# Tuning a nanobody against a GyrI-like protein

The target is a GyrI-like domain-containing protein from an unclassified Rhodoblastus, and the sequence shown may be just one domain of it. The site is a stretch of beta strands and neighboring loops, with both hydrophobic and charged side chains.

Target: MLEAMEIVDMADFDVALIPVEVEAARIRDVMGSTLAELRAAVAAQGIAADGPWLTHHWRQPGEKFLFDLCLPTPRPVAATGRIRPGVISAARIARCHYVGDYSGLPGAWTAFSSWVAAQGVKTRADFWEIYLCGPASGLPPQEWRTELVKPLD

Starting nanobody: QVQLVESGGGLVQAGGSLRLSCAASGLTLRNYAMGWFRQAPGKEREFVAAIRLSDSTEYADSVKGRFTISRDNSKNTQYLQMNSLKPEDTAVYYCAATSPIVTLSDTGVYYWGQGTQVTVSS

This is the structural model for those sequences.
Amino acid sequence: MLEAMEIVDMADFDVALIPVEVEAARIRDVMGSTLAELRAAVAAQGIAADGPWLTHHWRQPGEKFLFDLCLPTPRPVAATGRIRPGVISAARIARCHYVGDYSGLPGAWTAFSSWVAAQGVKTRADFWEIYLCGPASGLPPQEWRTELVKPLD
Amino acid sequence: QVQLVESGGGLVQAGGSLRLSCAASGLTLRNYAMGWFRQAPGKEREFVAAIRLSDSTEYADSVKGRFTISRDNSKNTQYLQMNSLKPEDTAVYYCAATSPIVTLSDTGVYYWGQGTQVTVSS
């Protein structure tokens, strides 16, 4: 179910990130281990690593998904291995709140994109998913929460 | 089920202090931007304070310097310390949760608490 569709301003925030390129069929195989690697590397630098995480997709996926797996941080991390510091830049965004398991995300994006188009705004090619409540929560999948974000301009 | 439960409201004399608490269940508080709104009788609900992922804080001008928002992630609870209270601070205070990446606004709130009454007598 989609809720809370609106256009708002987003401020800058720092992230630690790992760039990911993966075939769609293998996304589930790599997400958990990549997130664990990112959290461990951030924690090794003395930075709190237990917050929400997000994927920043630079364009609609084709055969492969190309995205940054990101963890918001209170200050920039040092680059180490494949972990890099990054900034999610301030932007005007469209956002909504999806409730349900991850199999419903493609349909949620379709409905959300239709709503965004109806607002008569120009959009960028990139987008985010922010994982507020998922498998680690212990809640049933129908109660999981993901924020969908589409930057404008 | 997500539930935000406020406590700590009550009657206090002007110049006094109160600490409000908001305990969360059904969500992990550290994953959200958290905040407080208030509504006085006959007025629109207004922003009071917010705390975001990196513990950055934001305050309404009317409370800046007197109120302090904080959170304890191990207890899944946020707090509003209210000092130097004025009769104008009399209102129902609501706990709020929204996206960790946006400015907290009334229309963008995902979850509201039930509210707790604060009354400041002159």
């Amino acid at each position: 179910m989609l809720e809370a569709m609106e256009i708002v301003d987003m401020a800058d925030f720092d992230v630690a990130l790992i760039p990911v390129e993966v075939e769609a069929a293998r996304i589930r195989d790599v997400m958990g281990s990549t997130l664990a690697e990112l959290r461990a590397a951030v924690a090794a630098q003395g930075i709190a690593a237990d917050g929400p995480w997000l994927t920043h997709h630079w364009r609609q996926p084709g055969e492969k998904f190309l995205f940054d797996l990101c963890l918001p941080t209170p200050r920039p991390v040092a680059a180490t291995g494949r972990i890099r510091p990054g900034v999610i830049s301030a932007a005007r965004i469209a956002r909504c709140h999806y409730v349900g398991d991850y199999s419903g995300l493609p349909g949620a994006w379709t409905a959300f994109s239709s709503w965004v188009a109806a607002q008569g705004v120009k959009t960028r090619a990139d987008f985010w998913e922010i994982y507020l409540c998922g498998p680690a929560s212990g809640l049933p999948p129908q109660e999981w929460r993901t924020e969908l974000v589409k930057p404008l301009d | 089920q997500v539930q935000l439960v406020e406590s700590g409201g009550g009657l206090v004399q002007a110049g006094g202090s109160l600490r409000l608490s908001c305990a969360a269940s059904g969500l992990t508080l550290r994953n959200y931007a958290m905040g407080w709104f208030r509504q006085a009788p006959g007025k629109e609900r207004e922003f009071v304070a917010a705390i975001r992922l990196s513990d950055s804080t934001e305050y309404a001008d009317s409370v800046k310097g007197r109120f302090t928002i904080s959170r304890d992630n191990s207890k899944n609870t946020q707090y509003l310390q209210m000092n130097s209270l004025k009769p104008e601070d009399t209102a129902v205070y609501y706990c709020a949760a929204t996206s960790p990446i946006v400015t907290l606004s009334d229309t963008g709130v995902y979850y509201w608490g039930q509210g707790t009454q604060v009354t400041v007598s002159s």

Numbering runs sequentially along each chain, with no antibody scheme, and residues belong to the nanobody unless marked as the target's. Every structure and binding effect here is computed, not measured. Each mutant is built on and compared with the template, the leading design at that point.

## L53V/I101R

L53 in CDR2 rests on target P52 and P72, and I101 in CDR3 sits against target M10, F13 and I130. The pair of changes is computed to be strongly unfavorable, with no reliable binding mode. Forcing a charge into a greasy patch is the likely problem, though the shorter valine may contribute.

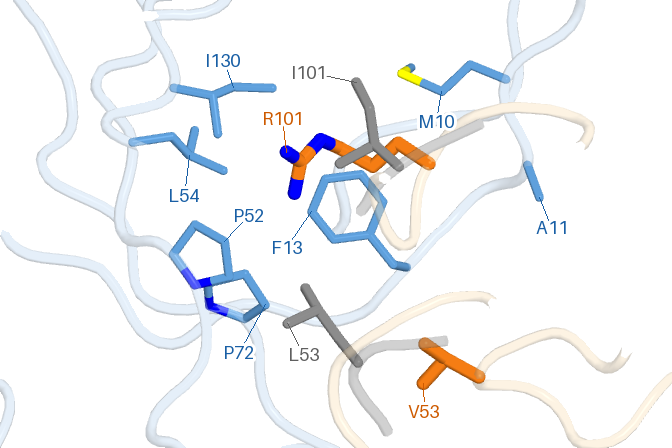
I101R and L53V near target M10, F13, P52 and P72, with old side chains gray, new ones orange and target residues blue. Only one of the repeated predictions is pictured each time, with dashes for its possible hydrogen bonds; some don't hold up in repeat predictions, and the text doesn't count them.

## G108L/Y111F

In CDR3, the G108 backbone hydrogen-bonds to target R95, while Y111 touches target H97 and bonds to target R145. This mutant is computed to be unfavorable, and its placement is uncertain. Leucine restricts the backbone and phenylalanine lacks a hydroxyl, so either could matter.

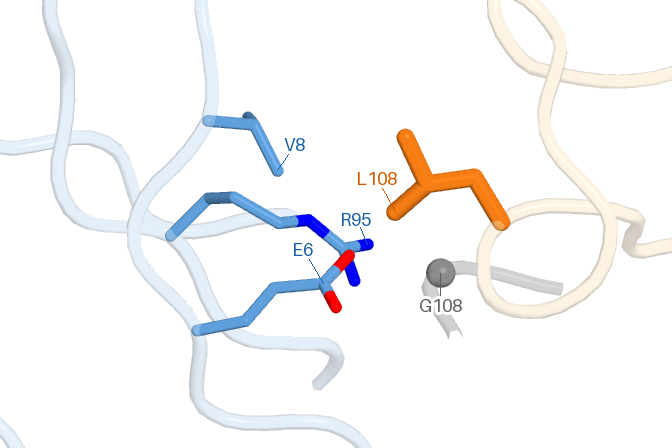
G108L beside target E6, V8 and R95.

## S105R/Y110D

S105 in CDR3 has no lasting contact. Y110 lies against target A4, R95, H97 and E147, hydrogen-bonding to R95 and E147. Together the changes are computed to be favorable, and both enter the template.

D110 forms a salt bridge with target R95 and a hydrogen bond to target H97, while R105 has no regular partner in this model. Charge pairing plausibly repays the loss of the ring.

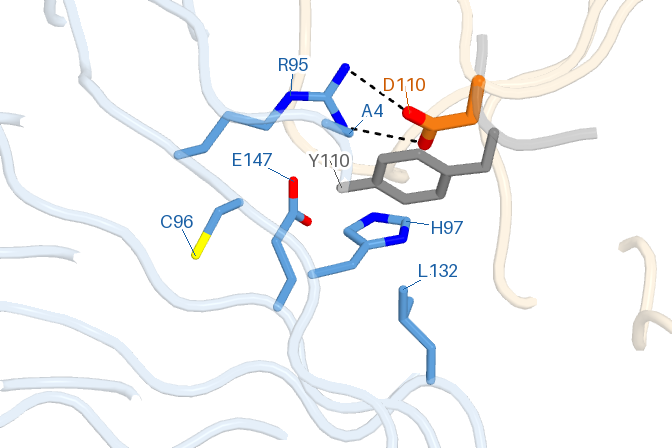
Y110D among target A4, R95, H97 and E147.

## S54W/T103V

S54 in CDR2 touches target P74 and bonds to the backbone of target T73. T103 in CDR3 contacts target D9 and hydrogen-bonds to its backbone. The computed effect is favorable, so this mutant becomes the template.

W54 spreads over target A48, P72, T73 and P74. V103 keeps the backbone-to-backbone bond with target D9 and adds contact with target M10 and A11. Both probably bury more nonpolar surface.

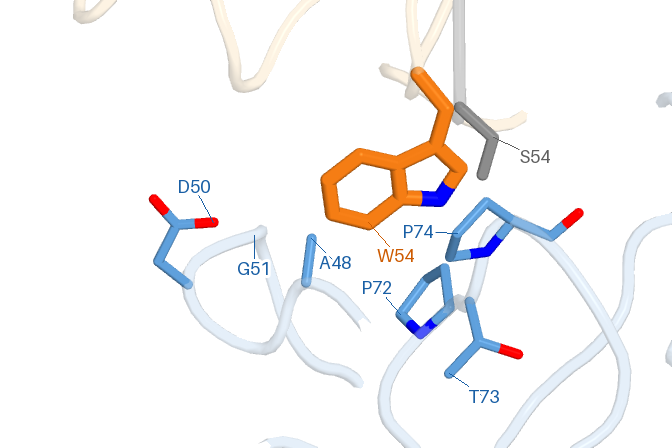
S54W near target A48, P72, T73 and P74.

## P100D/Y111K

P100 in CDR3 nestles against target P52 and L132, and Y111 bonds to target R145. These changes are computed to be highly unfavorable, leaving no credible complex. Aspartate would put a charge on a hydrophobic surface, and lysine could repel target R145.

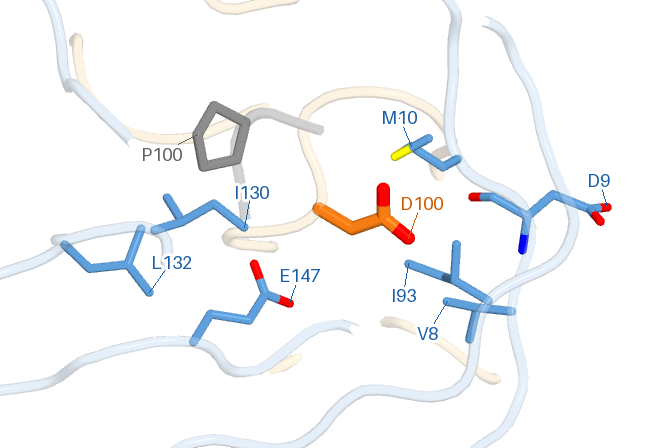
P100D, overlaid on the template's pose, near target I130, L132 and E147.

## W54S/V102G/V103I

W54 covers the target's P72–P74 loop, V102 touches target V8, and V103 lies along target D9–A11. The result is computed to be very unfavorable, and no dependable pose emerges. Earlier templates bind with S54 in the models, which casts suspicion on CDR3, where glycine would remove a hydrophobic contact and loosen the loop.

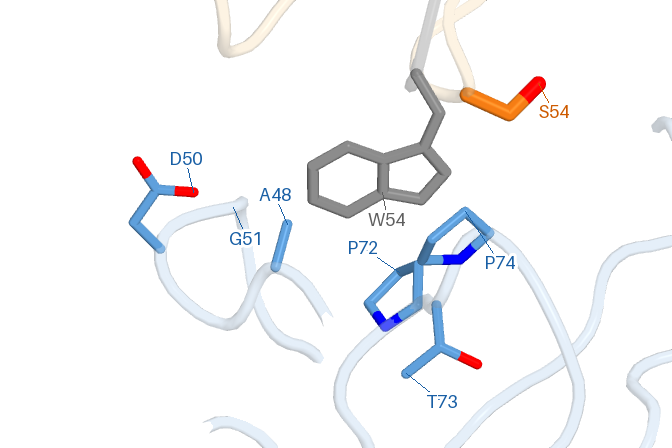
W54S, overlaid on the template's pose, near target A48, P72 and P74.

## G108P/V109L

The G108 backbone now bonds to target E6 and R95, which V109 only grazes. This pair is computed to be unfavorable. P108 touches target E6 but makes neither bond, and L109 finds no consistent partner. Proline's fixed backbone and missing amide hydrogen may be responsible.

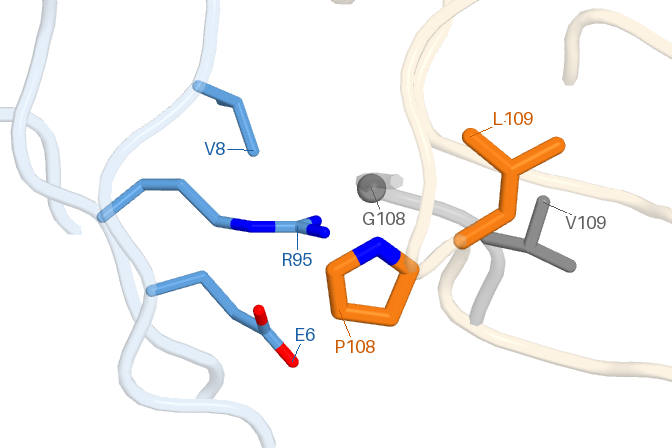
G108P and V109L beside target E6, V8 and R95.

## L29F/L53W/T107S

L29 in CDR1 has no persistent target contact, L53 rests on target P52 and P72, and T107 in CDR3 brushes target E6 and V8. The combination is computed to be favorable, and all three changes join the template.

W53 adds target G51 to the proline contacts. Elsewhere, W54 reaches target F13 and P100 reaches target I130. Since F29 and S107 make no stable contact, the broad tryptophan ring is the likeliest contributor, though it is not tested alone.

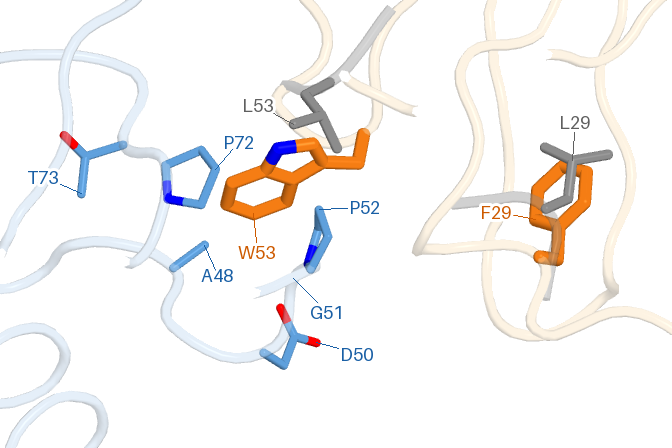
L53W and L29F, shown with target G51, P52 and P72.

## T28V/G108L

T28 in CDR1 skims target L132, C133 and S137, and G108 makes its backbone bonds to target E6 and R95. Here the changes are computed to be unfavorable. V28 meets target C133 and L108 meets target A4 and E6, but the bond to target R95 disappears. W54, P100 and V103 also lose contacts, suggesting that the added bulk shifts the fit.

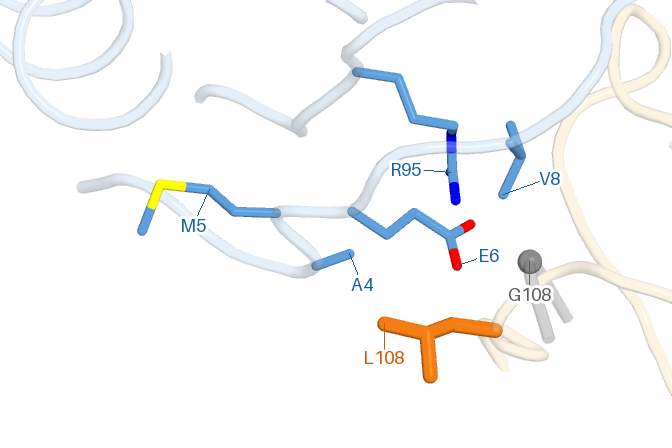
G108L near target A4, E6 and R95.

## V103I/D110R

V103 pairs with the backbone of target D9 and touches target D9–A11, while D110 engages target R95 and H97. The computed effect is strongly unfavorable. I103 retains only target A11. R110 finds a salt bridge with target E3, but now lies against target R95, a like charge. That mismatch and the lost backbone pairing probably outweigh the new bridge.

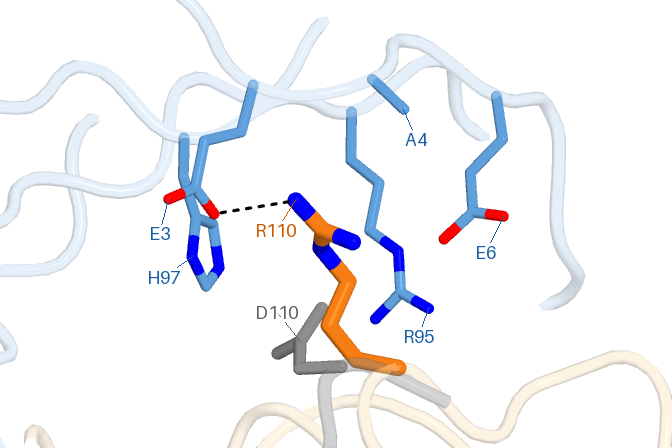
D110R among target E3, R95 and H97.

## S99H/I101E/V102L

S99 in CDR3 touches target L132 and bonds to target E147. I101 fills the hydrophobic patch and pairs with the backbone of target A11, and V102 touches target V8. This mutant is computed to be highly unfavorable, with no trustworthy pose. Burying glutamate is probably costly, and the larger neighbors may crowd the loop.

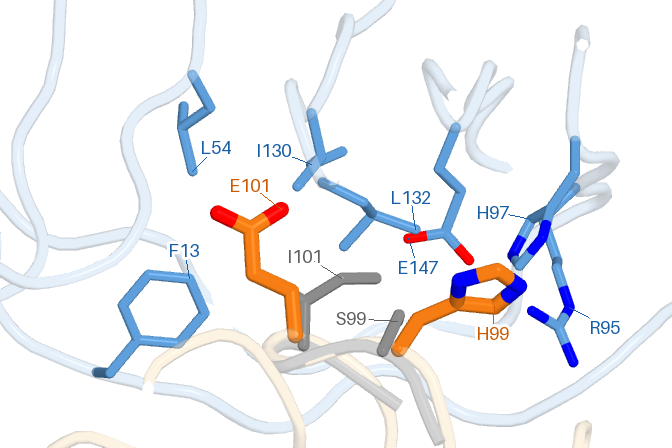
I101E and S99H, overlaid on the template's pose, near target F13, I130 and E147.

## W54V/G108W

W54 contacts target F13, P72 and P74, and G108 bonds to target E6 and R95. Changing both is computed to be unfavorable. V54 stays on the proline loop but misses target F13. W108 touches target V8 and D9 and keeps the bond to target R95, yet the bond to target E6 goes, and D110 lets go of target H97. The large ring may be displacing CDR3.

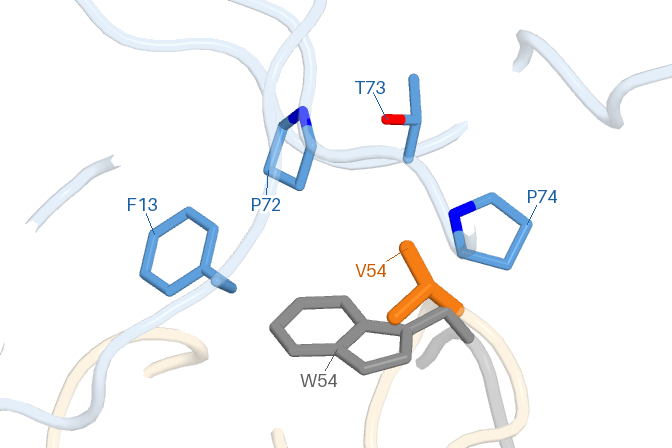
W54V beside target F13, P72, T73 and P74.

## N31T/D110N

N31 in CDR1 touches target P52 and bonds to the backbone of target L132, while D110 holds target R95 and H97. The mutant is computed to be unfavorable. T31 preserves the old contacts, but N110 hardly reaches its partners, and Y111 loses its bond to target R145. Asparagine is close to aspartate in shape, so the missing charge is the likely cause.

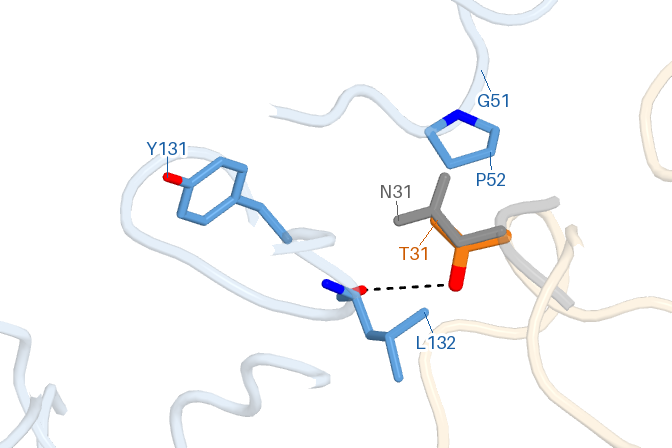
N31T near target G51, P52, Y131 and L132.

## R52G/D110K

R52 in CDR2 makes only glancing contact with target A11, and D110 forms the salt bridge with target R95. These changes are computed to be very unfavorable, and the nanobody cannot be placed with confidence. Lysine would face a like charge, and glycine may also destabilize CDR2.

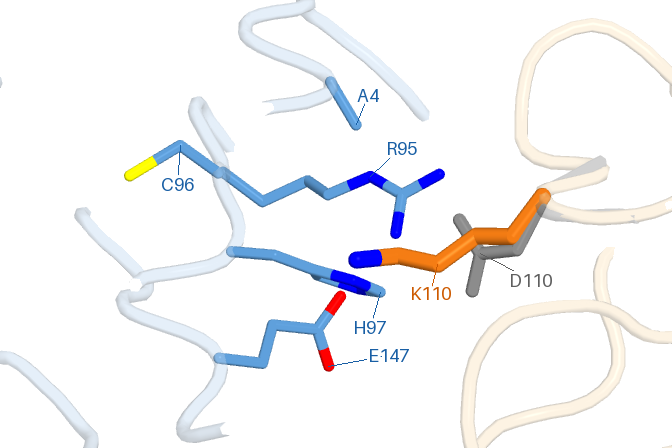
D110K, overlaid on the template's pose, near target R95, H97 and E147.

## W53L/R105S

W53 covers target G51, P52 and P72, and in this template R105 forms a salt bridge with target D9. Restoring both starting residues is computed to be unfavorable. L53 misses target G51, S105 loses the bridge, and target F13, I130 and M10 slip from W54, P100 and V103, respectively. Either reversion could account for the drop.

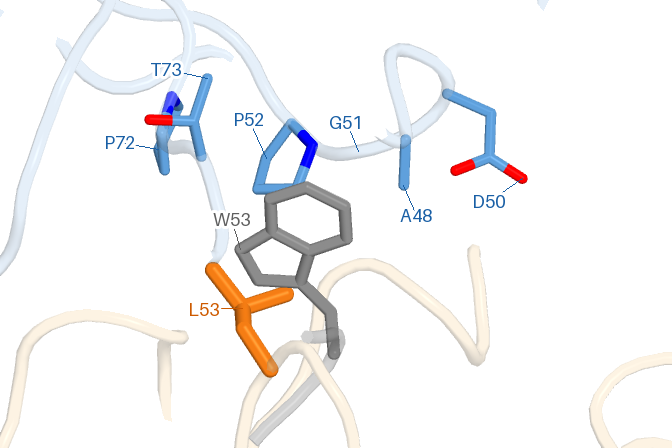
W53L near target G51, P52 and P72.

## N31M/I101K

N31 bonds to the backbone of target L132, and I101 sits against target M10, F13 and I130. The pair is computed to be strongly unfavorable, without a convincing pose. Methionine gives up a polar side chain, but lysine is the stronger suspect, since arginine and glutamate at 101 also accompany large predicted losses.

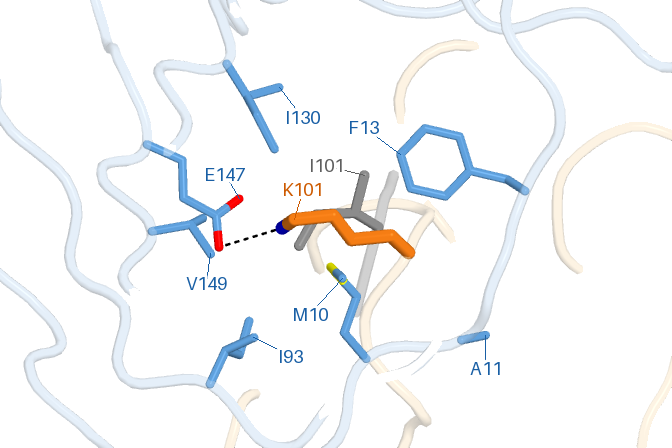
I101K among target M10, F13 and I130.

## Y32M/W54Y/S99N

Y32 in CDR1 and S99 both touch target L132, S99 bonds to target E147, and W54 contacts target F13, P72 and P74. The computed outcome is highly unfavorable, with no well-defined complex. Serine and valine at 54 both allow a pose in other designs, so disruption around target L132 seems more likely, though the contacts cannot settle it.

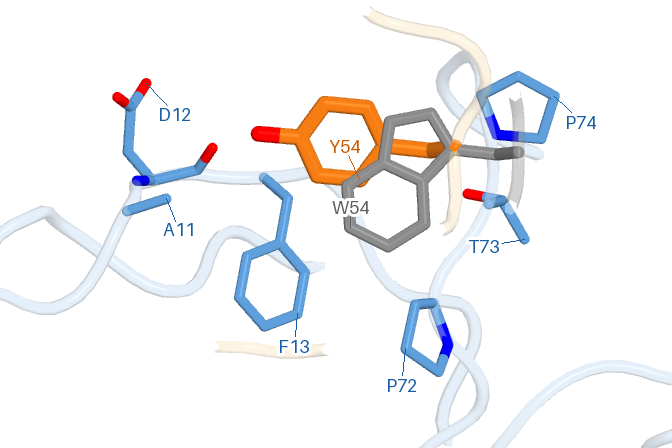
W54Y, overlaid on the template's pose, near target F13, P72 and P74.

## What this target wants

The best design carries L29F/L53W/S54W/T103V/S105R/T107S/Y110D. It is predicted to bind far better than the start, with a confidently modelled interface.

Final nanobody: QVQLVESGGGLVQAGGSLRLSCAASGLTFRNYAMGWFRQAPGKEREFVAAIRWWDSTEYADSVKGRFTISRDNSKNTQYLQMNSLKPEDTAVYYCAATSPIVVLRDSGVDYWGQGTQVTVSS

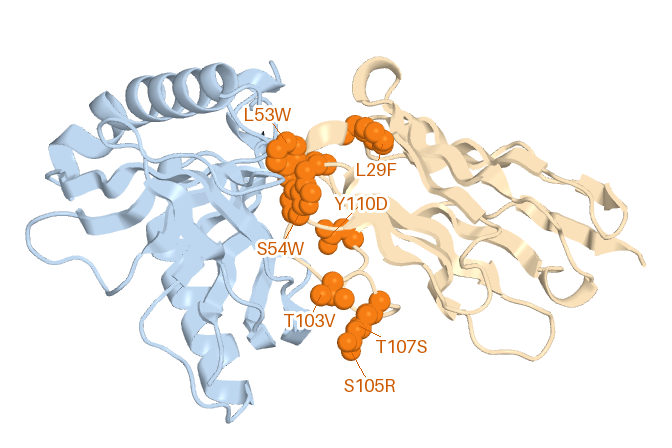
The whole final complex, with the target pale blue, the nanobody pale orange and changed side chains as orange spheres.

Because the changes come in groups, the preferences at single positions are inferences. The predictions favor a nonpolar CDR3 core, with P100, I101, V102 and V103 against target V8, M10, F13, I130 and L132, secured by backbone bonds to target D9 and A11. They also favor tryptophans at 53 and 54, spread over target P52, P72 and P74.

Around that core, the favored partners are polar: aspartate at 110 for target R95 and H97, arginine at 105 for target D9, a small serine at 99 for target E147, and tyrosine at 111 for target R145. Glycine at 108 leaves the backbone free to reach target E6 and R95, while N31 and Y32 hold target L132.

The predictions argue against a charge at 100 or 101, a neutral amide or positive charge at 110, and bulk or proline at 108.